Biochemist: One arginine stands out on this target, citrate lyase holo-[acyl-carrier protein] synthase from Lactobacillaceae. It lies on a helix with aspartates close by on both sides in the sequence, so a binder meets both charges at once. What are we working from?

Structural biologist: Two sequences, the second a small designed protein. Every structure and every effect on binding discussed here is computed; none has been measured.

Target: MVAIFQTGQPQTITDVLDNRDARVALQQQLLKQYPMQTLIAIKLNIPGPIKNNDQLRRLFSAGINRFYDQLKAQTRHFQTVTQWDKPTGNELFIVVELDPTAVKKLAVEFEDHDHLGRLFDVDVVHAGNARALSRSDFQMPVRKCLLCNREAKDCARSRRHSVLELQTRISEIYTAEFDSDGGRQ

Starting binder: MERIPLEGRNVKVYKIDARSGRFLAEQKPDQLLPEVGDEVEIDGVRYRVVEVLLGPNEDISVLLERLN

Computed backbone of the complex, before any changes:
């Protein structure tokens, strides 16, 4: 049993797909409501059936604060328009008055180079193009696997790493973050 | 036994050789999610579904065991 994955409500494929439907619907609604702004949809990429608990909530909040700091360095004209805290995971939806290309570069920088950002999926969508912007649209490096130097898609698709291995790495990241940030002294 | 519909959900479903871990095919988007025990054919080779797994990016892996 991996340290931070001992609690939480196990989620089924149906639970995750139903939530995915809700996310798509919300994104479409927000793009209509904020047609001149860029939408940022942020969530954790969590392996296994436990998608949320107190520890994962802490990881999410810490990563979001770091993302906010990076966003604030670019603009102050943004707002969080929806926050989800569900058994299927934590998600945040932000609209920002910044060029979609600039937002995508910031998202990729966070995902690739922030040690908590490596656990996040930061999608960037704009009303003029209803699909999420891709790294290849901007000739950016492909996302790397959390555990190795291979491409993330190839590792996941080939099932190179077990759920246990991935959960162990996430638990190590959690311990490093919160033991140094104000764990009991 | 209820089948999980995938139509309109824009979810990726990968068919994987259970023994080797090799990617075999991506399922077409308007099909139902395969269930354990189903038979499928890929490039003339017959398989049986032995496991259906959810990945961290909400992609689905369908593990296939080659028949014969």
């Amino acid at each position: 049993m991996v340290a931070i994955f001992q609690t939480g409500q196990p989620q089924t494929i149906t639970d995750v797909l139903d939530n995915r439907d809700a996310r798509v619907a919300l994104q479409q609604q927000l793009l209509k409501q904020y047609p001149m702004q860029t939408l940022i949809a942020i969530k954790l990429n969590i392996p296994g059936p436990i998608k949320n608990n107190d520890q994962l909530r802490r990881l999410f909040s810490a990563g979001i604060n770091r993302f906010y700091d990076q966003l604030k360095a670019q603009t102050r004209h943004f707002q969080t328009v929806t926050q989800w805290d569900k058994p299927t995971g934590n998600e945040l939806f932000i609209v920002v008055e910044l060029d979609p290309t600039a937002v995508k570069k910031l998202a990729v920088e966070f995902e690739d180079h922030d040690h908590l950002g490596r656990l996040f999926d930061v999608d960037v969508v704009h009303a003029g193009n209803a699909r999420a912007l891709s790294r290849s649209d901007f000739q950016m490096p492909v996302r790397k696997c959390l555990l190795c130097n291979r491409e993330a898609k190839d590792c996941a698709r080939s099932r190179r790493h077990s759920v246990l291995e991935l959960q162990t790495r996430i638990s190590e990241i959690y311990t490093a973050e919160f033991d140094s940030d104000g764990g009991r002294q | 036994m209820e089948r999980i519909p995938l139509e309109g959900r824009n979810v990726k479903v990968y068919k994987i050789d259970a023994r080797s871990g090799r990617f075999l095919a991506e399922q077409k988007p308007d099909q139902l999610l395969p269930e354990v025990g189903d038979e499928v054919e890929i490039d003339g080779v017959r398989y049986r579904v032995v496991e259906v797994l959810l990945g961290p990016n909400e992609d689905i892996s369908v593990l296939l065991e080659r028949l014969n």

The arginine is the target's Arg20, between Asp18 and Asp21. The binder's Arg9 pairs with both aspartates, and its Glu58 pairs with the target's Arg20 and Arg23. Elsewhere, binder side chains rest on the target's Ile13, Val16 and Leu17, on a loop around Pro47, and on Arg157 and Arg159.

Biochemist: Start with L53I + P56K. Binder Leu53, on a strand, lies against the target's Arg159, and Pro56, further along, covers Ile46 and Pro47. What do the substitutions do?

Structural biologist: This candidate ranks level with the baseline, which stays as it is. Lys56 hydrogen-bonds to the backbone of the target's Asn45 and also reaches Pro47 and Leu166, but Ile53 only grazes Arg159. Binder Arg9 and Ile16 each lose a contact too, so gains and losses may roughly cancel.

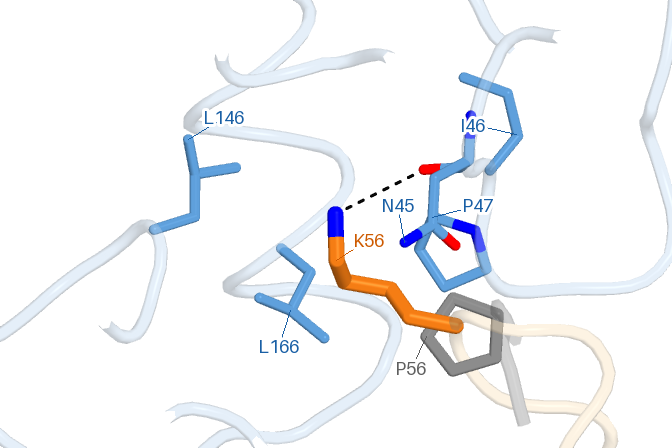
Close-up of P56K with the old side chain in gray, the new one in orange, and the target's Asn45, Ile46, Pro47, Leu146 and Leu166 in blue. Only one of the repeated predictions is pictured each time, with dashes for its possible hydrogen bonds; only those that persist from model to model count as bonds in the text.

Biochemist: Next, G21V + L53N + L54M. Gly21 is in a loop near the target's Ser158, and Leu54 sits on Val16.

Structural biologist: The candidate is predicted to bind far more weakly, and the baseline is kept. Met54 gains plenty, touching Thr12, Ile13, Gly48 and Pro49, and Asn53 still meets Arg159. But the whole binder shifts, and Arg9 loses its charge pair with Asp18 and its backbone hydrogen bond to Arg20. The contacts don't show which substitution moves it.

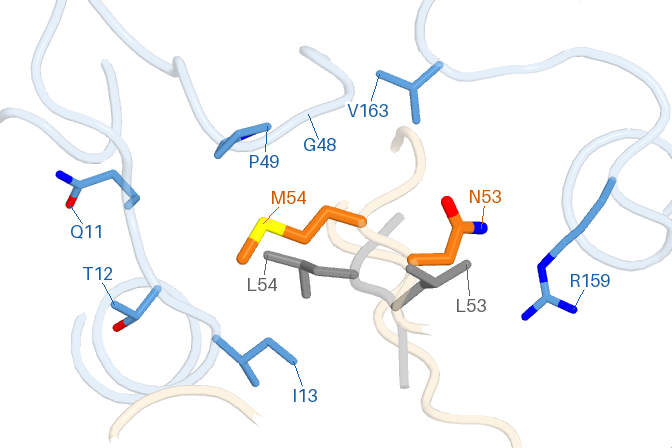
Close-up of L54M and L53N beside the target's Gln11, Thr12, Ile13, Gly48, Pro49, Arg159 and Val163.

Biochemist: Then two tryptophans, L6W + N10W. Both positions are in the loop region by the target's helix: Leu6 just reaches Leu17, while Asn10 uses its backbone to hydrogen-bond to Arg20.

Structural biologist: That ranks far lower, so the baseline doesn't change. Trp10 keeps the backbone bond, but Trp6 finds no lasting contact, and the binder shifts enough to cost Glu58 its charge pair with Arg20. Two such bulky rings may simply not fit here, though the pair can't be separated.

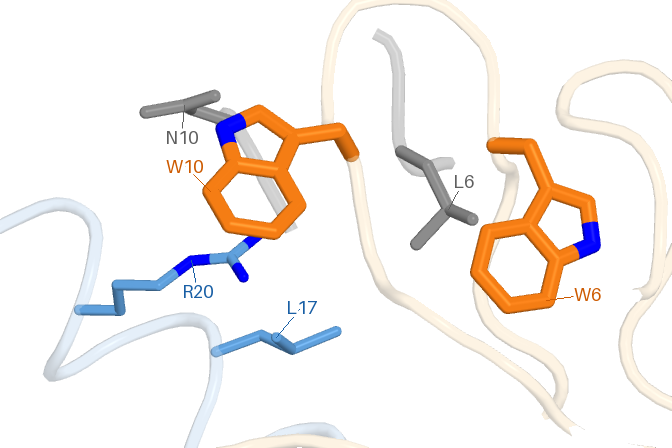
Close-up of L6W and N10W beside the target's Leu17 and Arg20.

Biochemist: A single substitution now, I60T. Ile60 is on a strand, lightly touching the target's Ile13.

Structural biologist: It is predicted to weaken binding severely, and it isn't carried forward. The model can no longer place the binder with any certainty. Threonine is more polar than isoleucine, which probably suits greasy Ile13 less, but so light a contact hardly explains so large a drop.

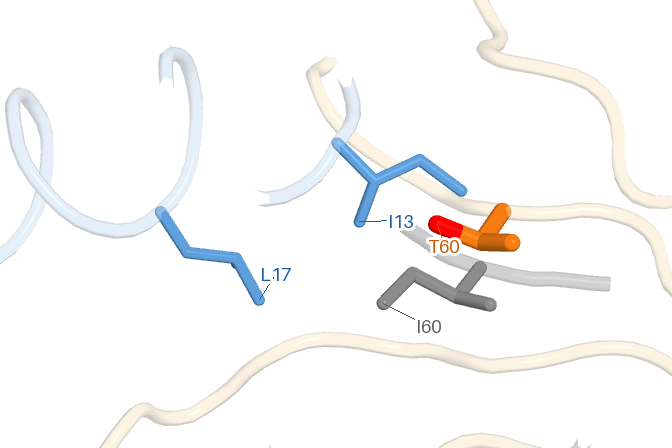
Close-up of I60T beside the target's Ile13 and Leu17.

Biochemist: Back to position 56, with P56I alone. Proline there covers Ile46 and Pro47.

Structural biologist: No real change in predicted binding, so the baseline stands. Ile56 covers the same two target residues, while binder Ile16 loses its contact with Arg157. One greasy side chain replaces another with little new reach.

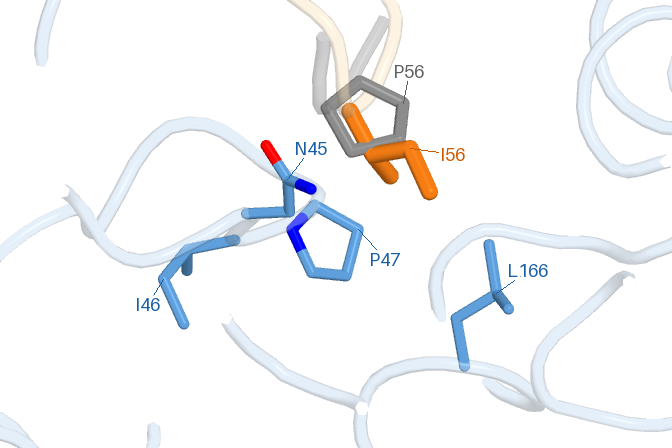
Close-up of P56I beside the target's Asn45, Ile46, Pro47 and Leu166.

Biochemist: And P56L, with the same atoms as isoleucine but a different branching?

Structural biologist: This one is predicted to bind more tightly, and it becomes the new baseline. Leu56 meets Asn45, Pro47 and Leu166. Nearby, the backbones of binder Leu54 and target Gly48 now hydrogen-bond, as does the backbone of binder Asn57 to Asn45, and Val52 reaches Ile13. Leucine probably suits the oily patch at Pro47 and Leu166, which isoleucine didn't fully reach.

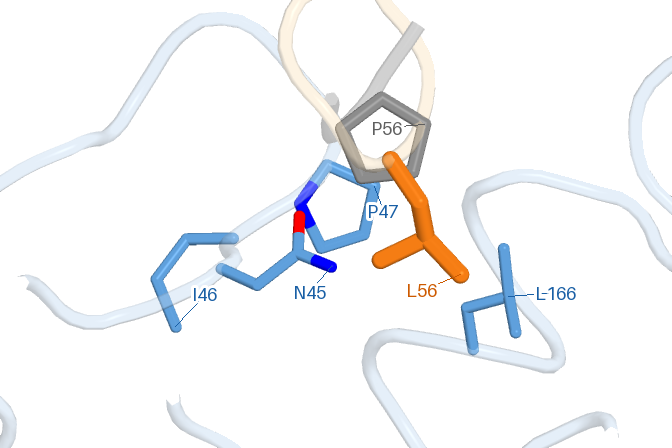
Close-up of P56L beside the target's Asn45, Ile46, Pro47 and Leu166.

Biochemist: With Leu56 in place, consider R9E + V45K + L54F. Arg9 holds Asp18 and Asp21, Val45 has no steady contact, and Leu54 lies on Ile13, Val16 and Gly48.

Structural biologist: The candidate scores far below the baseline and is dropped. No reliable placement remains, so there are no new contacts to read. Glu9 would bring negative charge to two aspartates, a likely source of repulsion, but the other two substitutions may share the blame.

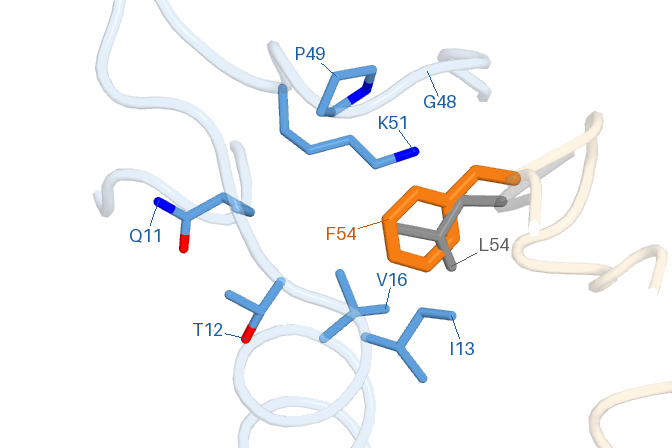
Close-up of L54F beside the target's Gln11, Thr12, Ile13, Val16, Gly48, Pro49 and Lys51.

Biochemist: What about I4K? Ile4, in the loop near the binder's start, rests on Ile13, with Asp18 not far off.

Structural biologist: It is predicted to impair binding, and the baseline holds. Lys4 does form a charge pair with Asp18, but the contact with Ile13 goes, and Arg9 loses its packing against Asp21. The new pair apparently doesn't repay the lost greasy contact.

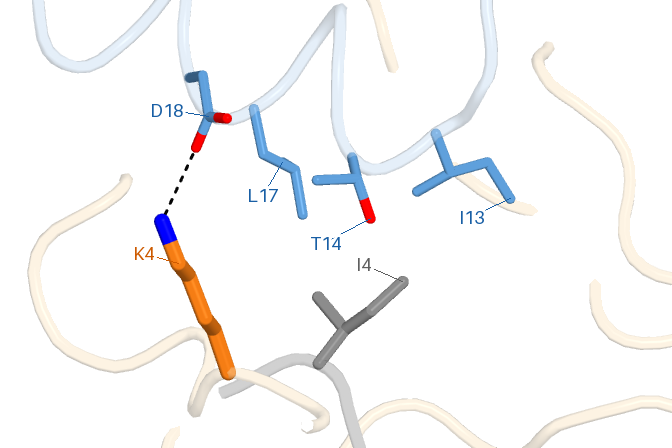
Close-up of I4K beside the target's Ile13, Thr14, Leu17 and Asp18.

Biochemist: Now L6V + Y14T + G21L. Tyr14, on the first strand, lies over Ala156 and Arg157; the other two positions make only slight contact.

Structural biologist: That is predicted to bind far more weakly, and nothing is carried forward. The binder again has no dependable position. Threonine lacks tyrosine's broad ring, which may matter beside Arg157, but with three substitutions together that stays a suspicion.

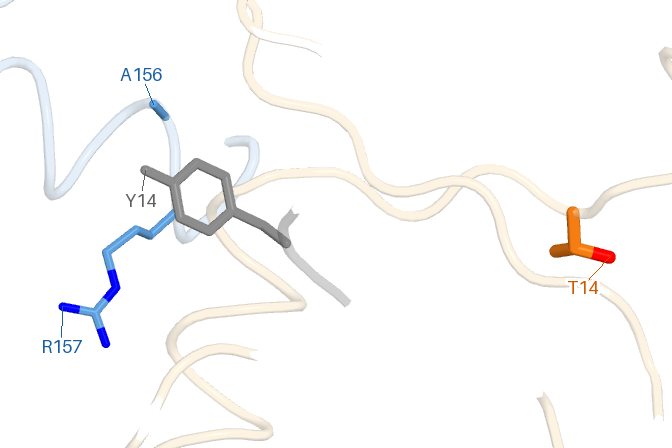
Close-up of Y14T, the variant laid onto the earlier design's pose, beside the target's Ala156 and Arg157.

Biochemist: Phe23 is a loop residue that also covers Arg157. What does F23K do?

Structural biologist: It ranks lower, and the baseline remains. Lys23 sets one positive charge close to another, on Arg157, and repulsion is the likely cost. Arg9's backbone bond to Arg20 is also lost, along with the contacts of binder Ile16 with Arg159 and Val52 with Ile13.

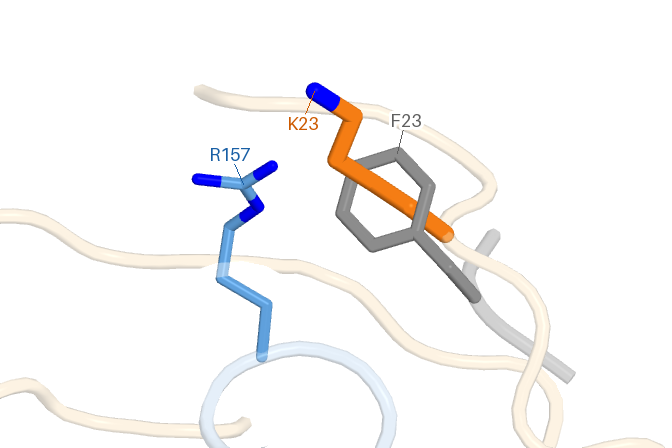
Close-up of F23K beside the target's Arg157.

Biochemist: The same position takes leucine in F23L + L54I + L56K, which also returns lysine to position 56.

Structural biologist: Predicted binding is far weaker, and the baseline is untouched. Leu23 finds no steady partner, Ile54 loses Gly48, and Lys56 keeps Asn45 and Pro47 but not Leu166. Each swap gives up some contact, so the loss may be shared; none can be singled out.

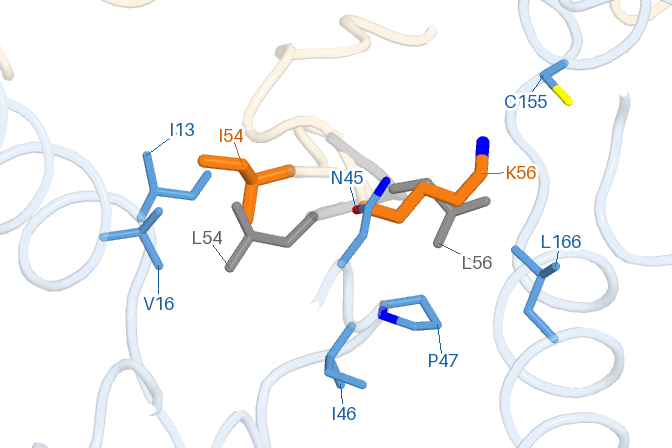
Close-up of L54I and L56K beside the target's Ile13, Val16, Asn45, Ile46, Pro47, Cys155 and Leu166.

Biochemist: Try V11E + N57L + I60M. Val11 lies on Leu17 and Arg20, Asn57 hydrogen-bonds to the target's Asn45, and Ile60 now sits firmly on Ile13.

Structural biologist: The model ranks this far lower, and the baseline is retained. Once more the binder can't be placed reliably. Leucine's side chain can't hydrogen-bond as asparagine's can, and Glu11 would put a charge near greasy Leu17; either could hurt, but they aren't tested apart.

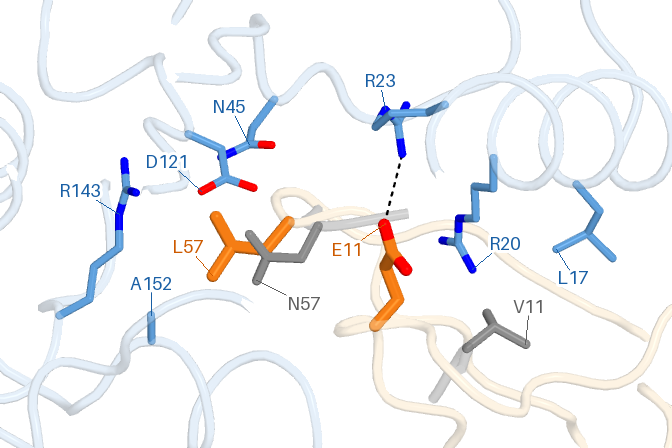
Close-up of N57L and V11E beside the target's Leu17, Arg20, Arg23, Asn45, Asp121, Arg143 and Ala152.

Biochemist: What if Arg9 is cut back, in R9A + G55A? Gly55 lies lightly along Ile46, Pro47 and Lys51.

Structural biologist: The candidate is predicted to bind far more weakly, so the baseline is unchanged. Ala9 only skims Arg20: both charge pairs and the backbone bond are gone, and binder Ile4 leaves Ile13. Ala55 touches just what Gly55 did, so suspicion falls on the missing charge at position 9, without proof.

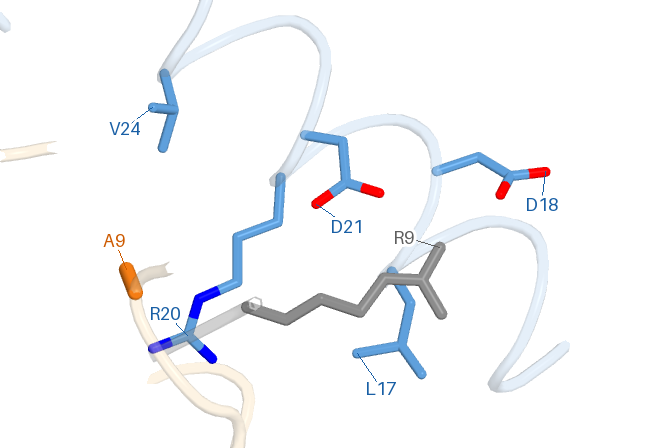
Close-up of R9A beside the target's Leu17, Asp18, Arg20, Asp21 and Val24.

Biochemist: Another set: G21R + L56F + I60V. It brings a new positive charge, a ring at position 56 and a slightly shorter side chain at 60.

Structural biologist: It scores far below the baseline and is set aside. Arg21 pairs with Asp18 and Asp21, yet the binder settles in a different pose, with Phe56 on Thr12 and Ile13 and Val60 touching nothing steadily. Phenylalanine's bulk may not fit where leucine did, but the shift can't be pinned on one substitution.

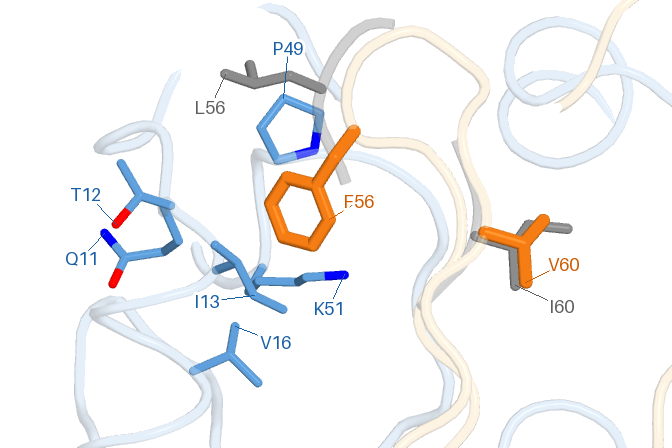
Close-up of L56F and I60V, the old binder laid onto the new pose, beside the target's Gln11, Thr12, Ile13, Val16, Pro49 and Lys51.

Biochemist: Positions 6 and 10 return in L6I + N10G, this time with small changes.

Structural biologist: Together they are predicted to improve binding, and both join the baseline. The contacts don't say why: Ile6 still just meets Leu17, Gly10 keeps the backbone bond to Arg20, and Arg9 even loses its packing on Asp21. At least the bond at position 10 evidently needs no side chain.

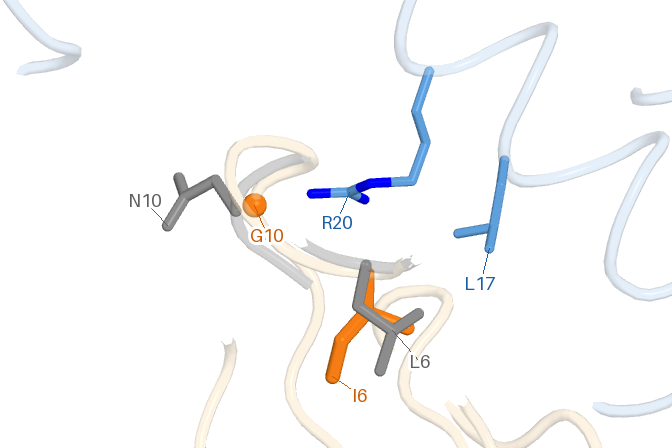
Close-up of N10G and L6I beside the target's Leu17 and Arg20.

Biochemist: Next, E2D + P5R + L53E. Glu2 has no steady contact, Pro5 just reaches Leu17, and Leu53 lightly touches Arg159.

Structural biologist: This candidate ranks higher, and all three substitutions are carried forward. Glu53 lies against Arg159 and forms a charge pair with it, whereas Asp2 and Arg5 contact the target no more than before. Opposite charges make Glu53 the likeliest contributor, though it wasn't tested alone.

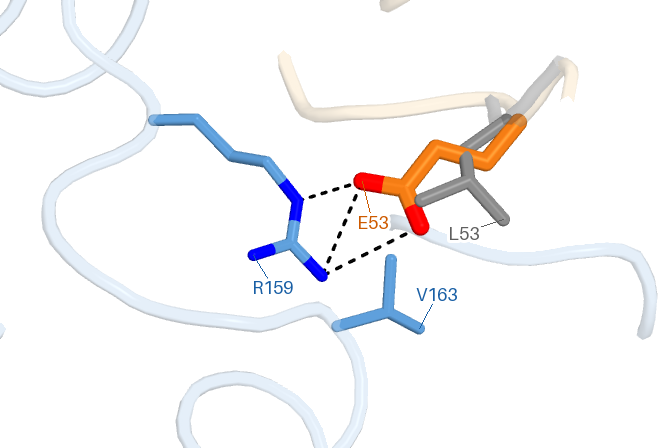
Close-up of L53E beside the target's Arg159 and Val163.

Biochemist: Could the neighboring arginine be treated likewise, with I16W + F23E? Ile16 is on the first strand against Arg159, and Phe23 covers Arg157.

Structural biologist: It is predicted to weaken binding greatly, and the baseline stays. Locally it looks good: Trp16 spans Arg157, Ser158 and Arg159, and Glu23 pairs with Arg157. But binder Ile4, Val11 and Leu63 each lose a contact elsewhere. Trp16's bulk may disturb the fit, though Glu23 isn't cleared.

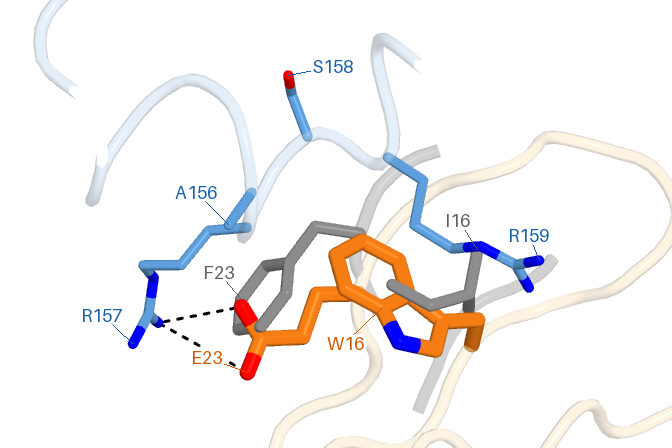
Close-up of I16W and F23E beside the target's Ala156, Arg157, Ser158 and Arg159.

Biochemist: Which design stands at the end, and what does this target want?

Structural biologist: The best is the baseline carrying E2D, P5R, L6I, N10G, L53E and P56L, predicted to bind far more tightly than the start.

Final binder: MDRIRIEGRGVKVYKIDARSGRFLAEQKPDQLLPEVGDEVEIDGVRYRVVEVELGLNEDISVLLERLN

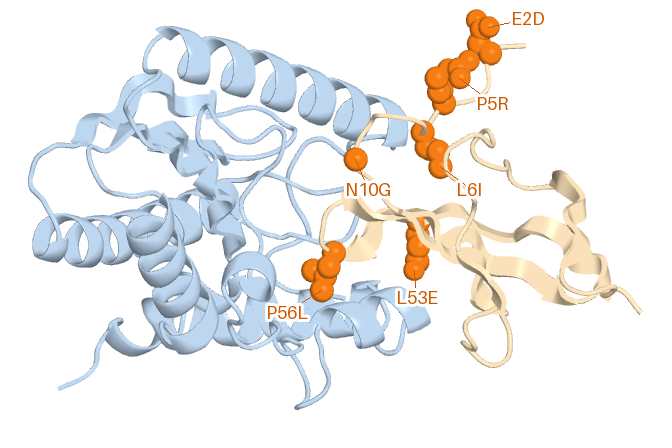
The whole final complex, with the target in pale blue, the binder in pale orange, and the side chains that differ from the start as orange spheres.

The predictions favor a positive side chain at position 9, facing Asp18 and Asp21; both candidates without it fall far behind, though each carried other substitutions. Position 10 works through its backbone, so glycine suffices. Position 56 favors leucine over proline, isoleucine or, less cleanly, lysine, and position 4 favors a greasy residue on Ile13 over a lysine. Isoleucine at 60 and leucine at 54 look worth keeping. Near Arg159, an acid at position 53 is promising. Near Arg157, keep Phe23 and avoid lysine; Tyr14 is probably best left alone too. Be wary of bulky rings at 6, 10, 16 and 56, seen only in combinations that did poorly. Above all, a new contact or charge pair counts for little if the rest of the interface slips.